The starting design is a nanobody directed at a DUF488 domain-containing protein from the TACK group. Every structure and binding effect described here comes from computation, not measurement.

Target sequence: MAQLFFEGEPDFFTIGYSGRSISNLISTLKNYGVTLVVDVRRFPTSKVEDFKRENLRLHLEENGIKYLWLGDKLGGFRSGGYRKYVESEEFNEGISRLVELSKSEVVCILCLERKPKHCHRRFIAEALENMGFKVYHIV

Starting nanobody sequence: EVQLVESGGGLVQPGGSLRLSCAASGGISSSAWMGWFRQAPGKEREFVAAIHWSAGDAAYADSVKGRFTISADNSKNTAYLQMNSLKPEDTAVYYCAKDDPDGPPDWGQGTLVTVSS

Folding the sequences together gives this model.
Amino acid sequence: MAQLFFEGEPDFFTIGYSGRSISNLISTLKNYGVTLVVDVRRFPTSKVEDFKRENLRLHLEENGIKYLWLGDKLGGFRSGGYRKYVESEEFNEGISRLVELSKSEVVCILCLERKPKHCHRRFIAEALENMGFKVYHIV
Amino acid sequence: EVQLVESGGGLVQPGGSLRLSCAASGGISSSAWMGWFRQAPGKEREFVAAIHWSAGDAAYADSVKGRFTISADNSKNTAYLQMNSLKPEDTAVYYCAKDDPDGPPDWGQGTLVTVSS
């Protein structure tokens, strides 16, 4: 069920999985009512098996949370730097996709780093906030 | 400011191997990605491989999977790209890069790899 959004409620969540077990990640996402995880890792792999793209997807889906990888549009490590990349057509297409998904889902943006200041997701959050959306960083 | 110095490029026959090194002159953030891009003449610079500095997660372009291996030695501030089973289409200038969420990536000067019979 999409939660009734009040003025002041987040339109988007973000989360980093570093230092979390898969069970902790899932329980945390459920506590915030997340229905869709959008994985923005350019490289959706990990030495921790549970966080490899396919395993992460299966874990989430087994717990009623949808999964989508958008690292192709929103992933980091861009040759001109991510701050410049936010001006690109590709980035704006990714943002538009997030906005569309948020109309029917409680979206949480996922990457590795626990804190947003260490992760390109802070730029994604800034872009959404500049459009008037509220973003909450689950730390 | 971090300076990146590539080495290990050269001329090699198809099927051969080379190992590229990228030595960094300063501290590398635990949240940074280190990686390699390449640029053939008249082409755009394309992603090759990357490694997360602290976590060690590695990723590869489809064109090099199974042939190239990226690694890092944090104690030497150095990333490595082991290139095996080289093909003529791997011919390019290879650039080491350090991703920085706060600014433009640091780039090395490039090292030329030529794969020719």

Residues are numbered sequentially along each chain, without an antibody numbering scheme. The binder's Trp33, Phe37, Phe47, Ala50, Ala59, Ala97 and Asp99 gather around the target's Phe43 and Phe77. In CDR2, His52 meets target Leu112 and Glu113, and Asp57 lies along the Thr45–Lys47 loop. CDR1 reaches target His118, while CDR3 reaches Arg122 and Ser79.

## Candidate 1: D57N+P105W

Introducing D57N+P105W gives a large improvement in predicted binding. In CDR2, Asn57 keeps the aspartate's contacts and adds a hydrogen bond to the backbone of target Thr45, plausibly because an amide can donate as well as accept. In CDR3, Pro105 rests only against target Ser79, whereas Trp105 spreads from Phe77 to Gly81, a glycine-rich stretch that should suit a flat ring. Either substitution may drive the gain, and both enter the running best.

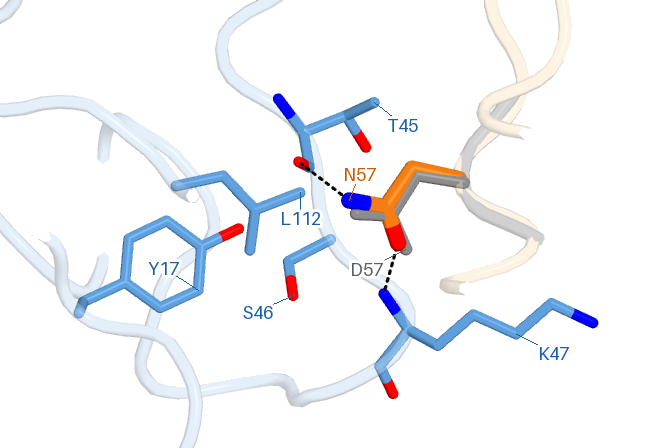
D57N beside target Tyr17 and Thr45–Lys47, with the old side chain gray, the new one orange and target residues blue. In every panel, a dashed line is a polar contact in that particular model; some don't hold up in repeat predictions, and the text doesn't count them.

## Candidate 2: A50I+A59F

If A50I+A59F is engineered into the running best, the target is predicted to find it a far looser partner. Both CDR2 alanines lie against target Phe43, and Ala50 also meets Phe77. The variant cannot be placed reliably, so crowding of these rings is only an inference.

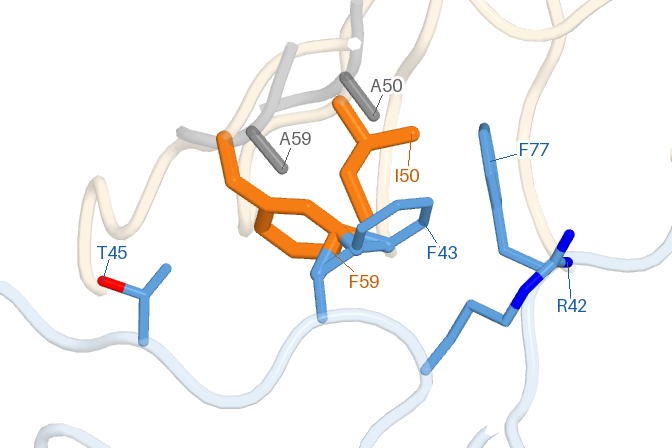
A50I+A59F with target Arg42, Phe43, Thr45 and Phe77.

## Candidate 3: A59L+D99W

Predicted affinity following A59L+D99W turns out much lower, with no dependable binding geometry. Leucine adds bulk beside target Phe43. In CDR3, tryptophan removes the carboxylate through which Asp99 hydrogen-bonds to the backbone of target Phe77. Either change could be responsible.

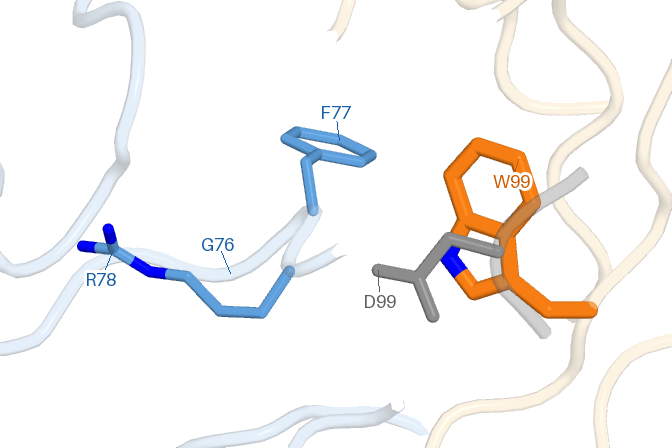
D99W with target Gly76, Phe77 and Arg78.

## Candidate 4: A50V+P101S

With A50V+P101S comes a decline in predicted binding. Val50 still touches both target phenylalanines. In CDR3, Ser101 trades proline's contacts with target His118 and Arg122 for a backbone hydrogen bond with Tyr82, while binder Asp102 shifts from His118 toward Arg83 and Phe123. With gains alongside losses, the contacts leave the decline unexplained.

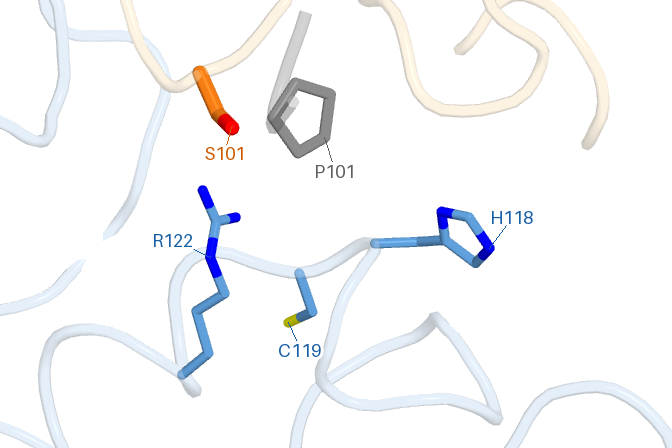
P101S with target His118, Cys119 and Arg122.

## Candidate 5: H52S+W105Y

Given H52S+W105Y, the binder is expected to become a much looser partner. Serine appears too short to replace His52, which leans on target Leu112 and hydrogen-bonds to Glu113, and it makes no lasting contact. Tyr105 covers target Ser79–Gly81 but loses tryptophan's reach to Phe77 and Arg78. Both substitutions shrink the interface locally.

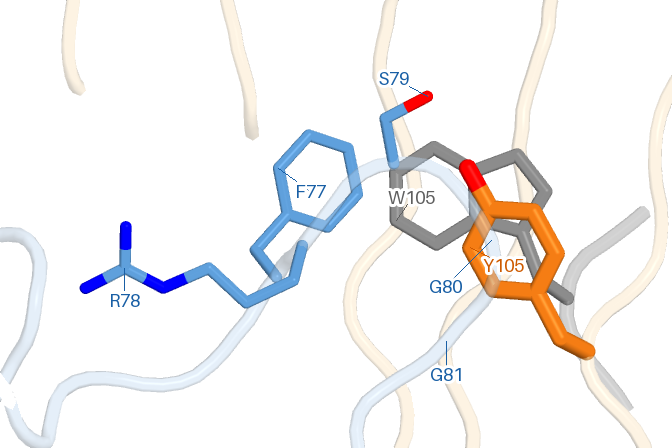
W105Y with target Phe77–Gly81.

## Candidate 6: G35P+A58P

Computed affinity after G35P+A58P is far lower, and the complex is uncertain. Binder Gly35 in CDR1 and Ala58 in CDR2 only graze target Phe77 and Thr45, respectively. Proline restricts the backbone and removes its amide hydrogen, so it may distort the strands that support neighboring contacts.

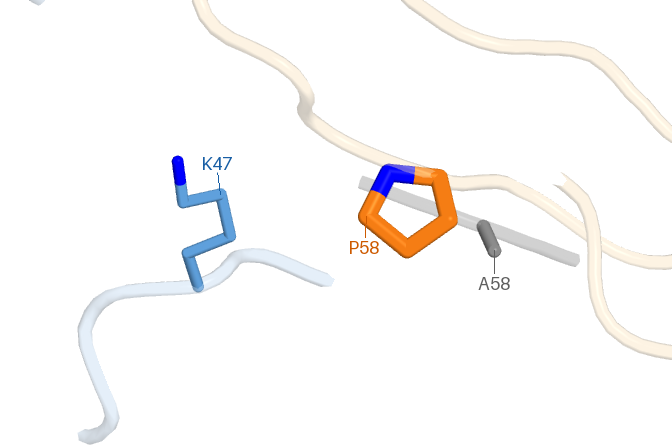
A58P with target Lys47.

## Candidate 7: N57R+D99L

Introducing N57R+D99L brings a steep decline in predicted binding, and no trustworthy arrangement emerges. Arginine puts a long, positive side chain near target Lys47, where compact Asn57 bonds to the backbone. Leucine resembles Asp99 in shape but cannot reproduce its side-chain hydrogen bond to the target's Phe77 backbone.

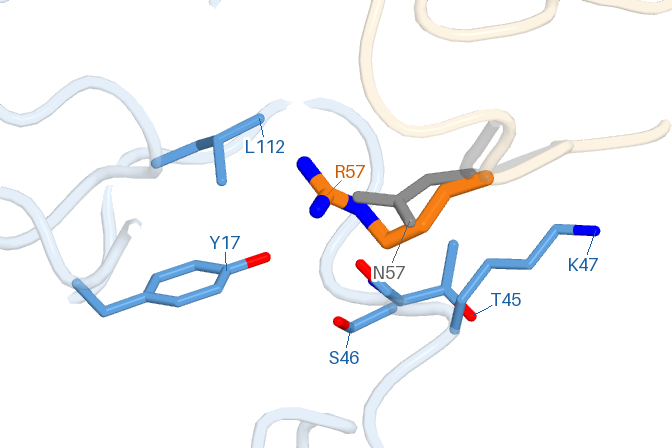
N57R, laid onto the earlier design's pose, with target Tyr17, Thr45–Lys47 and Leu112.

## Candidate 8: G35L+H52Y

Once G35L+H52Y is built in, the target is predicted to hold the binder far more loosely. Leucine may not fit the space above Gly35 near target Phe77, and tyrosine may overreach the site His52 occupies by Leu112 and Glu113. Without a reliable model of the complex, both ideas remain conjecture.

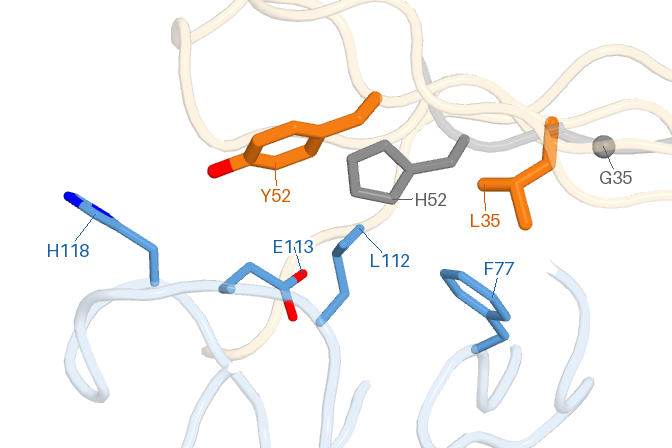
G35L+H52Y with target Phe77, Leu112, Glu113 and His118.

## Candidate 9: A59V+P101L

Affinity following A59V+P101L is predicted to be lower. Leu101 leaves target His118 and Arg122 to lie against Tyr82, Cys119 and His120, forming backbone hydrogen bonds with Tyr82 and Arg83. Val59 still touches target Phe43, but binder Ala50 no longer does. The branched valine may disturb that aromatic patch, although its effect is not isolated.

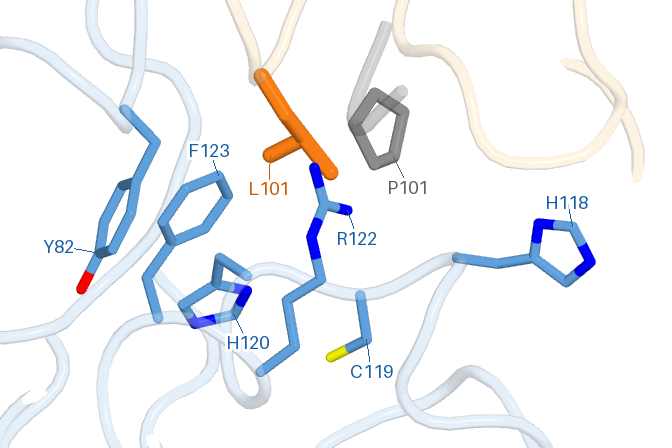
P101L with target Tyr82, His118–His120, Arg122 and Phe123.

## Candidate 10: N57D+W105V

The pair N57D+W105V produces a large decline in modelled binding. Restoring Asp57 forfeits the hydrogen bond to the target's Thr45 backbone, and Val105 touches only Ser79. Binder Ala97 and Trp107 pick up contacts nearby, but these apparently cannot compensate for losing the amide and the broad ring together.

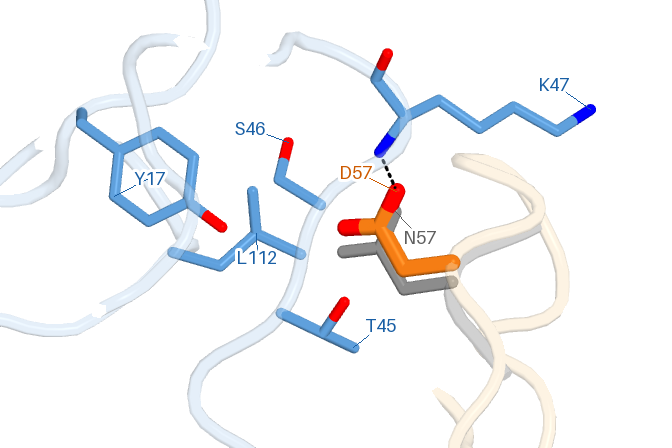
N57D with target Tyr17, Thr45–Lys47 and Leu112.

## Candidate 11: S31N+D99I

Carrying S31N+D99I, the nanobody is expected to be a far looser partner, and its placement is unresolved. Asparagine enlarges Ser31, which sits against target Glu113 and His118. Isoleucine removes Asp99's bond to the target's Phe77 backbone. Every replacement of Asp99 fares similarly, which suggests that this bond matters, although each comes with a second substitution.

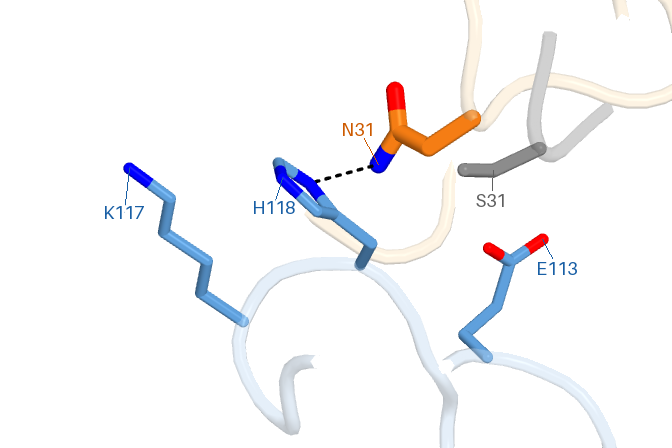
S31N with target Glu113, Lys117 and His118.

## Candidate 12: A55I+A59S

Predicted affinity after A55I+A59S falls sharply. In CDR2, Ala55 scarcely reaches the target, whereas Ile55 rests against Leu112 and makes a backbone hydrogen bond to Lys47. Ser59 still meets target Phe43. The contacts do not explain the loss, though burying a hydroxyl against an aromatic ring could be costly.

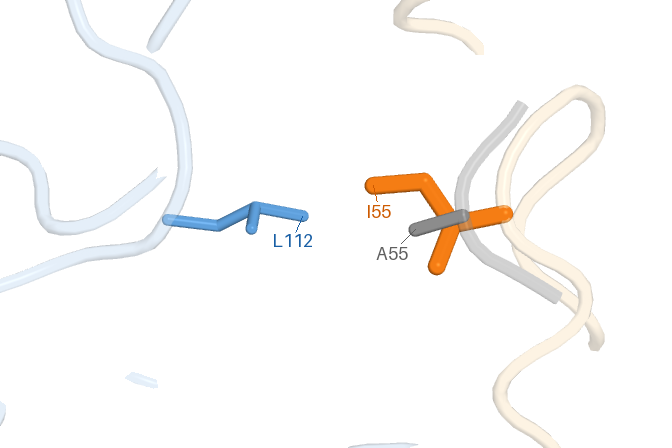
A55I with target Leu112.

## Candidate 13: S31H+P101L

Introducing S31H+P101L yields an improvement in predicted binding. His31 keeps serine's contact with target His118 but not Glu113. Leu101 gives up proline's contacts with His118 and Arg122 and settles against Cys119, His120 and Phe123. Unlike proline, it has a backbone amide hydrogen, and its backbone bonds with target Tyr82. Binder Asp102 also gains backbone bonds with Tyr82 and Arg83.

P101L accompanies a decline in candidate 9, so the partner substitution matters: Val59 may hurt, His31 may help, or both. S31H and P101L join the running best.

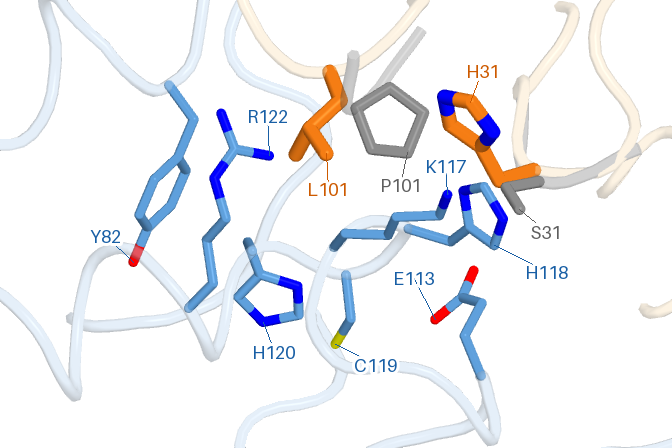
S31H+P101L with target Tyr82, Glu113, Lys117–His120 and Arg122.

## Candidate 14: L101P+G103N

If L101P+G103N is introduced, the target is predicted to find the binder a looser partner. Pro101 returns to target His118 and Arg122, and the CDR3 backbone bonds with Tyr82 and Arg83 disappear. Asn103 makes no persistent contact where glycine skims target Gly80 and Gly81. The lost backbone pairing is a plausible cost, as is the loss of glycine's flexibility.

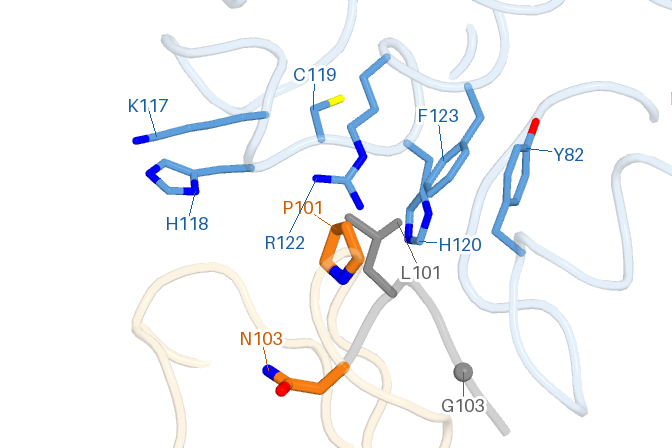
L101P+G103N with target Tyr82, Lys117–His120, Arg122 and Phe123.

## Candidate 15: A50I+L101F

Computed affinity following A50I+L101F turns out far lower. Ile50 still touches both target phenylalanines, but binder Trp33 loses Phe43 and Asp99 loses its bond to Phe77. Phe101 lies against target Gly76 and His120, giving up Cys119, Phe123 and the backbone bond with Tyr82. The added bulk seems to displace existing contacts.

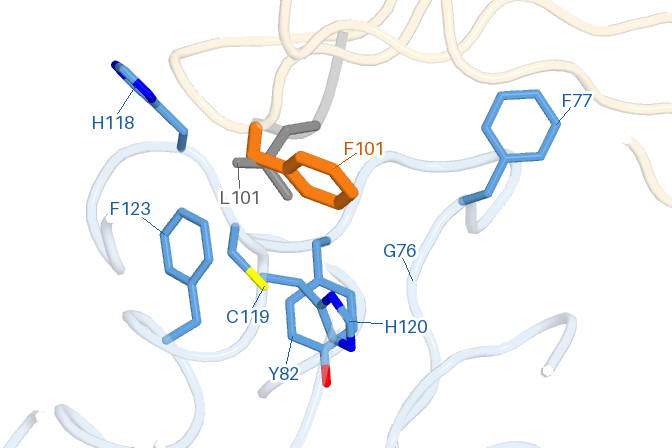
L101F with target Gly76, Phe77, Tyr82, His118–His120 and Phe123.

## Candidate 16: G103R+W105V

With G103R+W105V, predicted binding declines steeply. Arg103, like glycine, only brushes target Gly80 and Gly81. Val105 retains Phe77 and Ser79 but loses tryptophan's contact and hydrogen bond with Arg78. Binder Phe47 and Ala50 also part from target Phe77, suggesting that the disturbance spreads beyond CDR3.

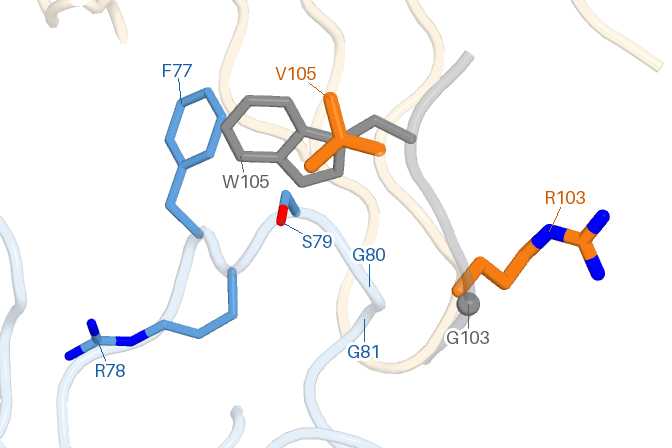
G103R+W105V with target Phe77–Gly81.

## Candidate 17: L101F+W105V

Engineered with L101F+W105V, the binder is expected to be a much looser partner. Phe101 again turns toward target Gly76, and Val105 hardly reaches the loop that tryptophan covers. The hydrogen bonds from binder Asp99 to target Phe77, and from the Asp102 backbone to Tyr82 and Arg83, are lost. Both features recur from candidate 15 at least in part, hinting that phenylalanine misaligns CDR3.

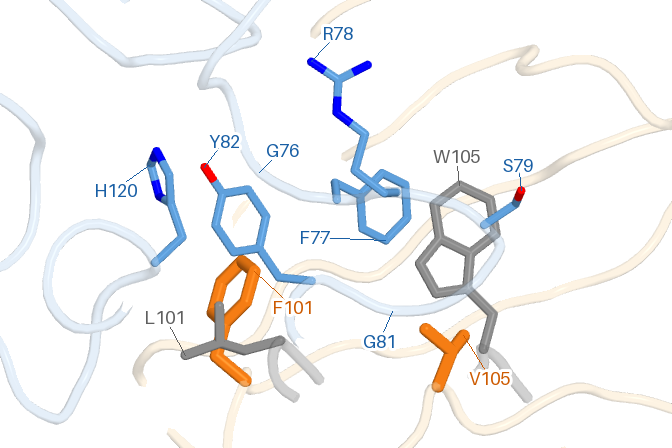
L101F+W105V with target Gly76–Ser79, Gly81, Tyr82 and His120.

## Candidate 18: H52Q+P104N

Affinity following H52Q+P104N is predicted to be much lower. Gln52 preserves the hydrogen bond to target Glu113 but loses the histidine ring's contact with Leu112. Asn104 gives up proline's contact with target Gly80 and only grazes Arg83. Binder Leu101 also loses target Tyr82 and His120, perhaps because Pro104 helps hold CDR3 in shape.

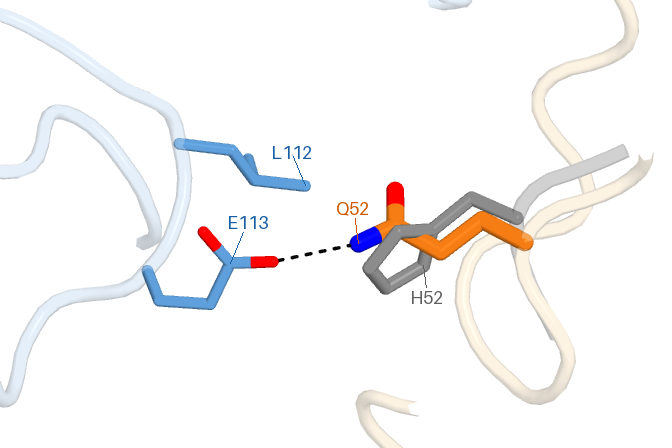
H52Q with target Leu112 and Glu113.

## The final design and the target's preferences

The best design overall is candidate 13, which carries S31H+D57N+P101L+P105W. It is predicted to bind far better than the starting nanobody, and its interface is modelled with confidence.

Final sequence: EVQLVESGGGLVQPGGSLRLSCAASGGISSHAWMGWFRQAPGKEREFVAAIHWSAGNAAYADSVKGRFTISADNSKNTAYLQMNSLKPEDTAVYYCAKDDLDGPWDWGQGTLVTVSS

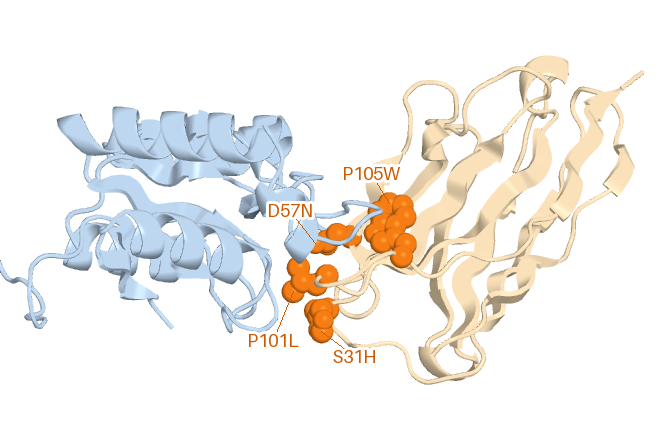
The final complex, with the target pale blue, the binder pale orange and side chains that differ from the start as orange spheres.

Because the substitutions come in pairs, preferences at single positions are inferences. Around target Phe43 and Phe77, the predictions favor the binder's aromatic Trp33, Phe37 and Phe47, interspersed with small residues at Gly35, Ala50 and Ala59. Asp99 supplies a hydrogen bond to the Phe77 backbone that hydrophobic side chains cannot offer.

In CDR3, they favor a broad tryptophan at 105 over the target's Phe77–Ser79 loop, preceded by Gly103 and Pro104. Leucine is favored at 101, against target Cys119, His120 and Phe123, in a design that also has His31 beside His118. This arrangement lets the CDR3 backbone pair with target Tyr82 and Arg83, while Asp102 forms salt bridges with Arg83 and Arg122. In CDR2, His52 provides both a ring for target Leu112 and a hydrogen bond for Glu113, and Asn57 bonds to Tyr17 and the Lys47 backbone.

The predictions weigh against extra bulk at binder positions 35, 50 and 59, proline at 35 or 58, replacement of His52 or Asp99, phenylalanine at 101 and smaller residues at 105. They favor new contacts that leave the aromatic patch and the backbone hydrogen bonds intact.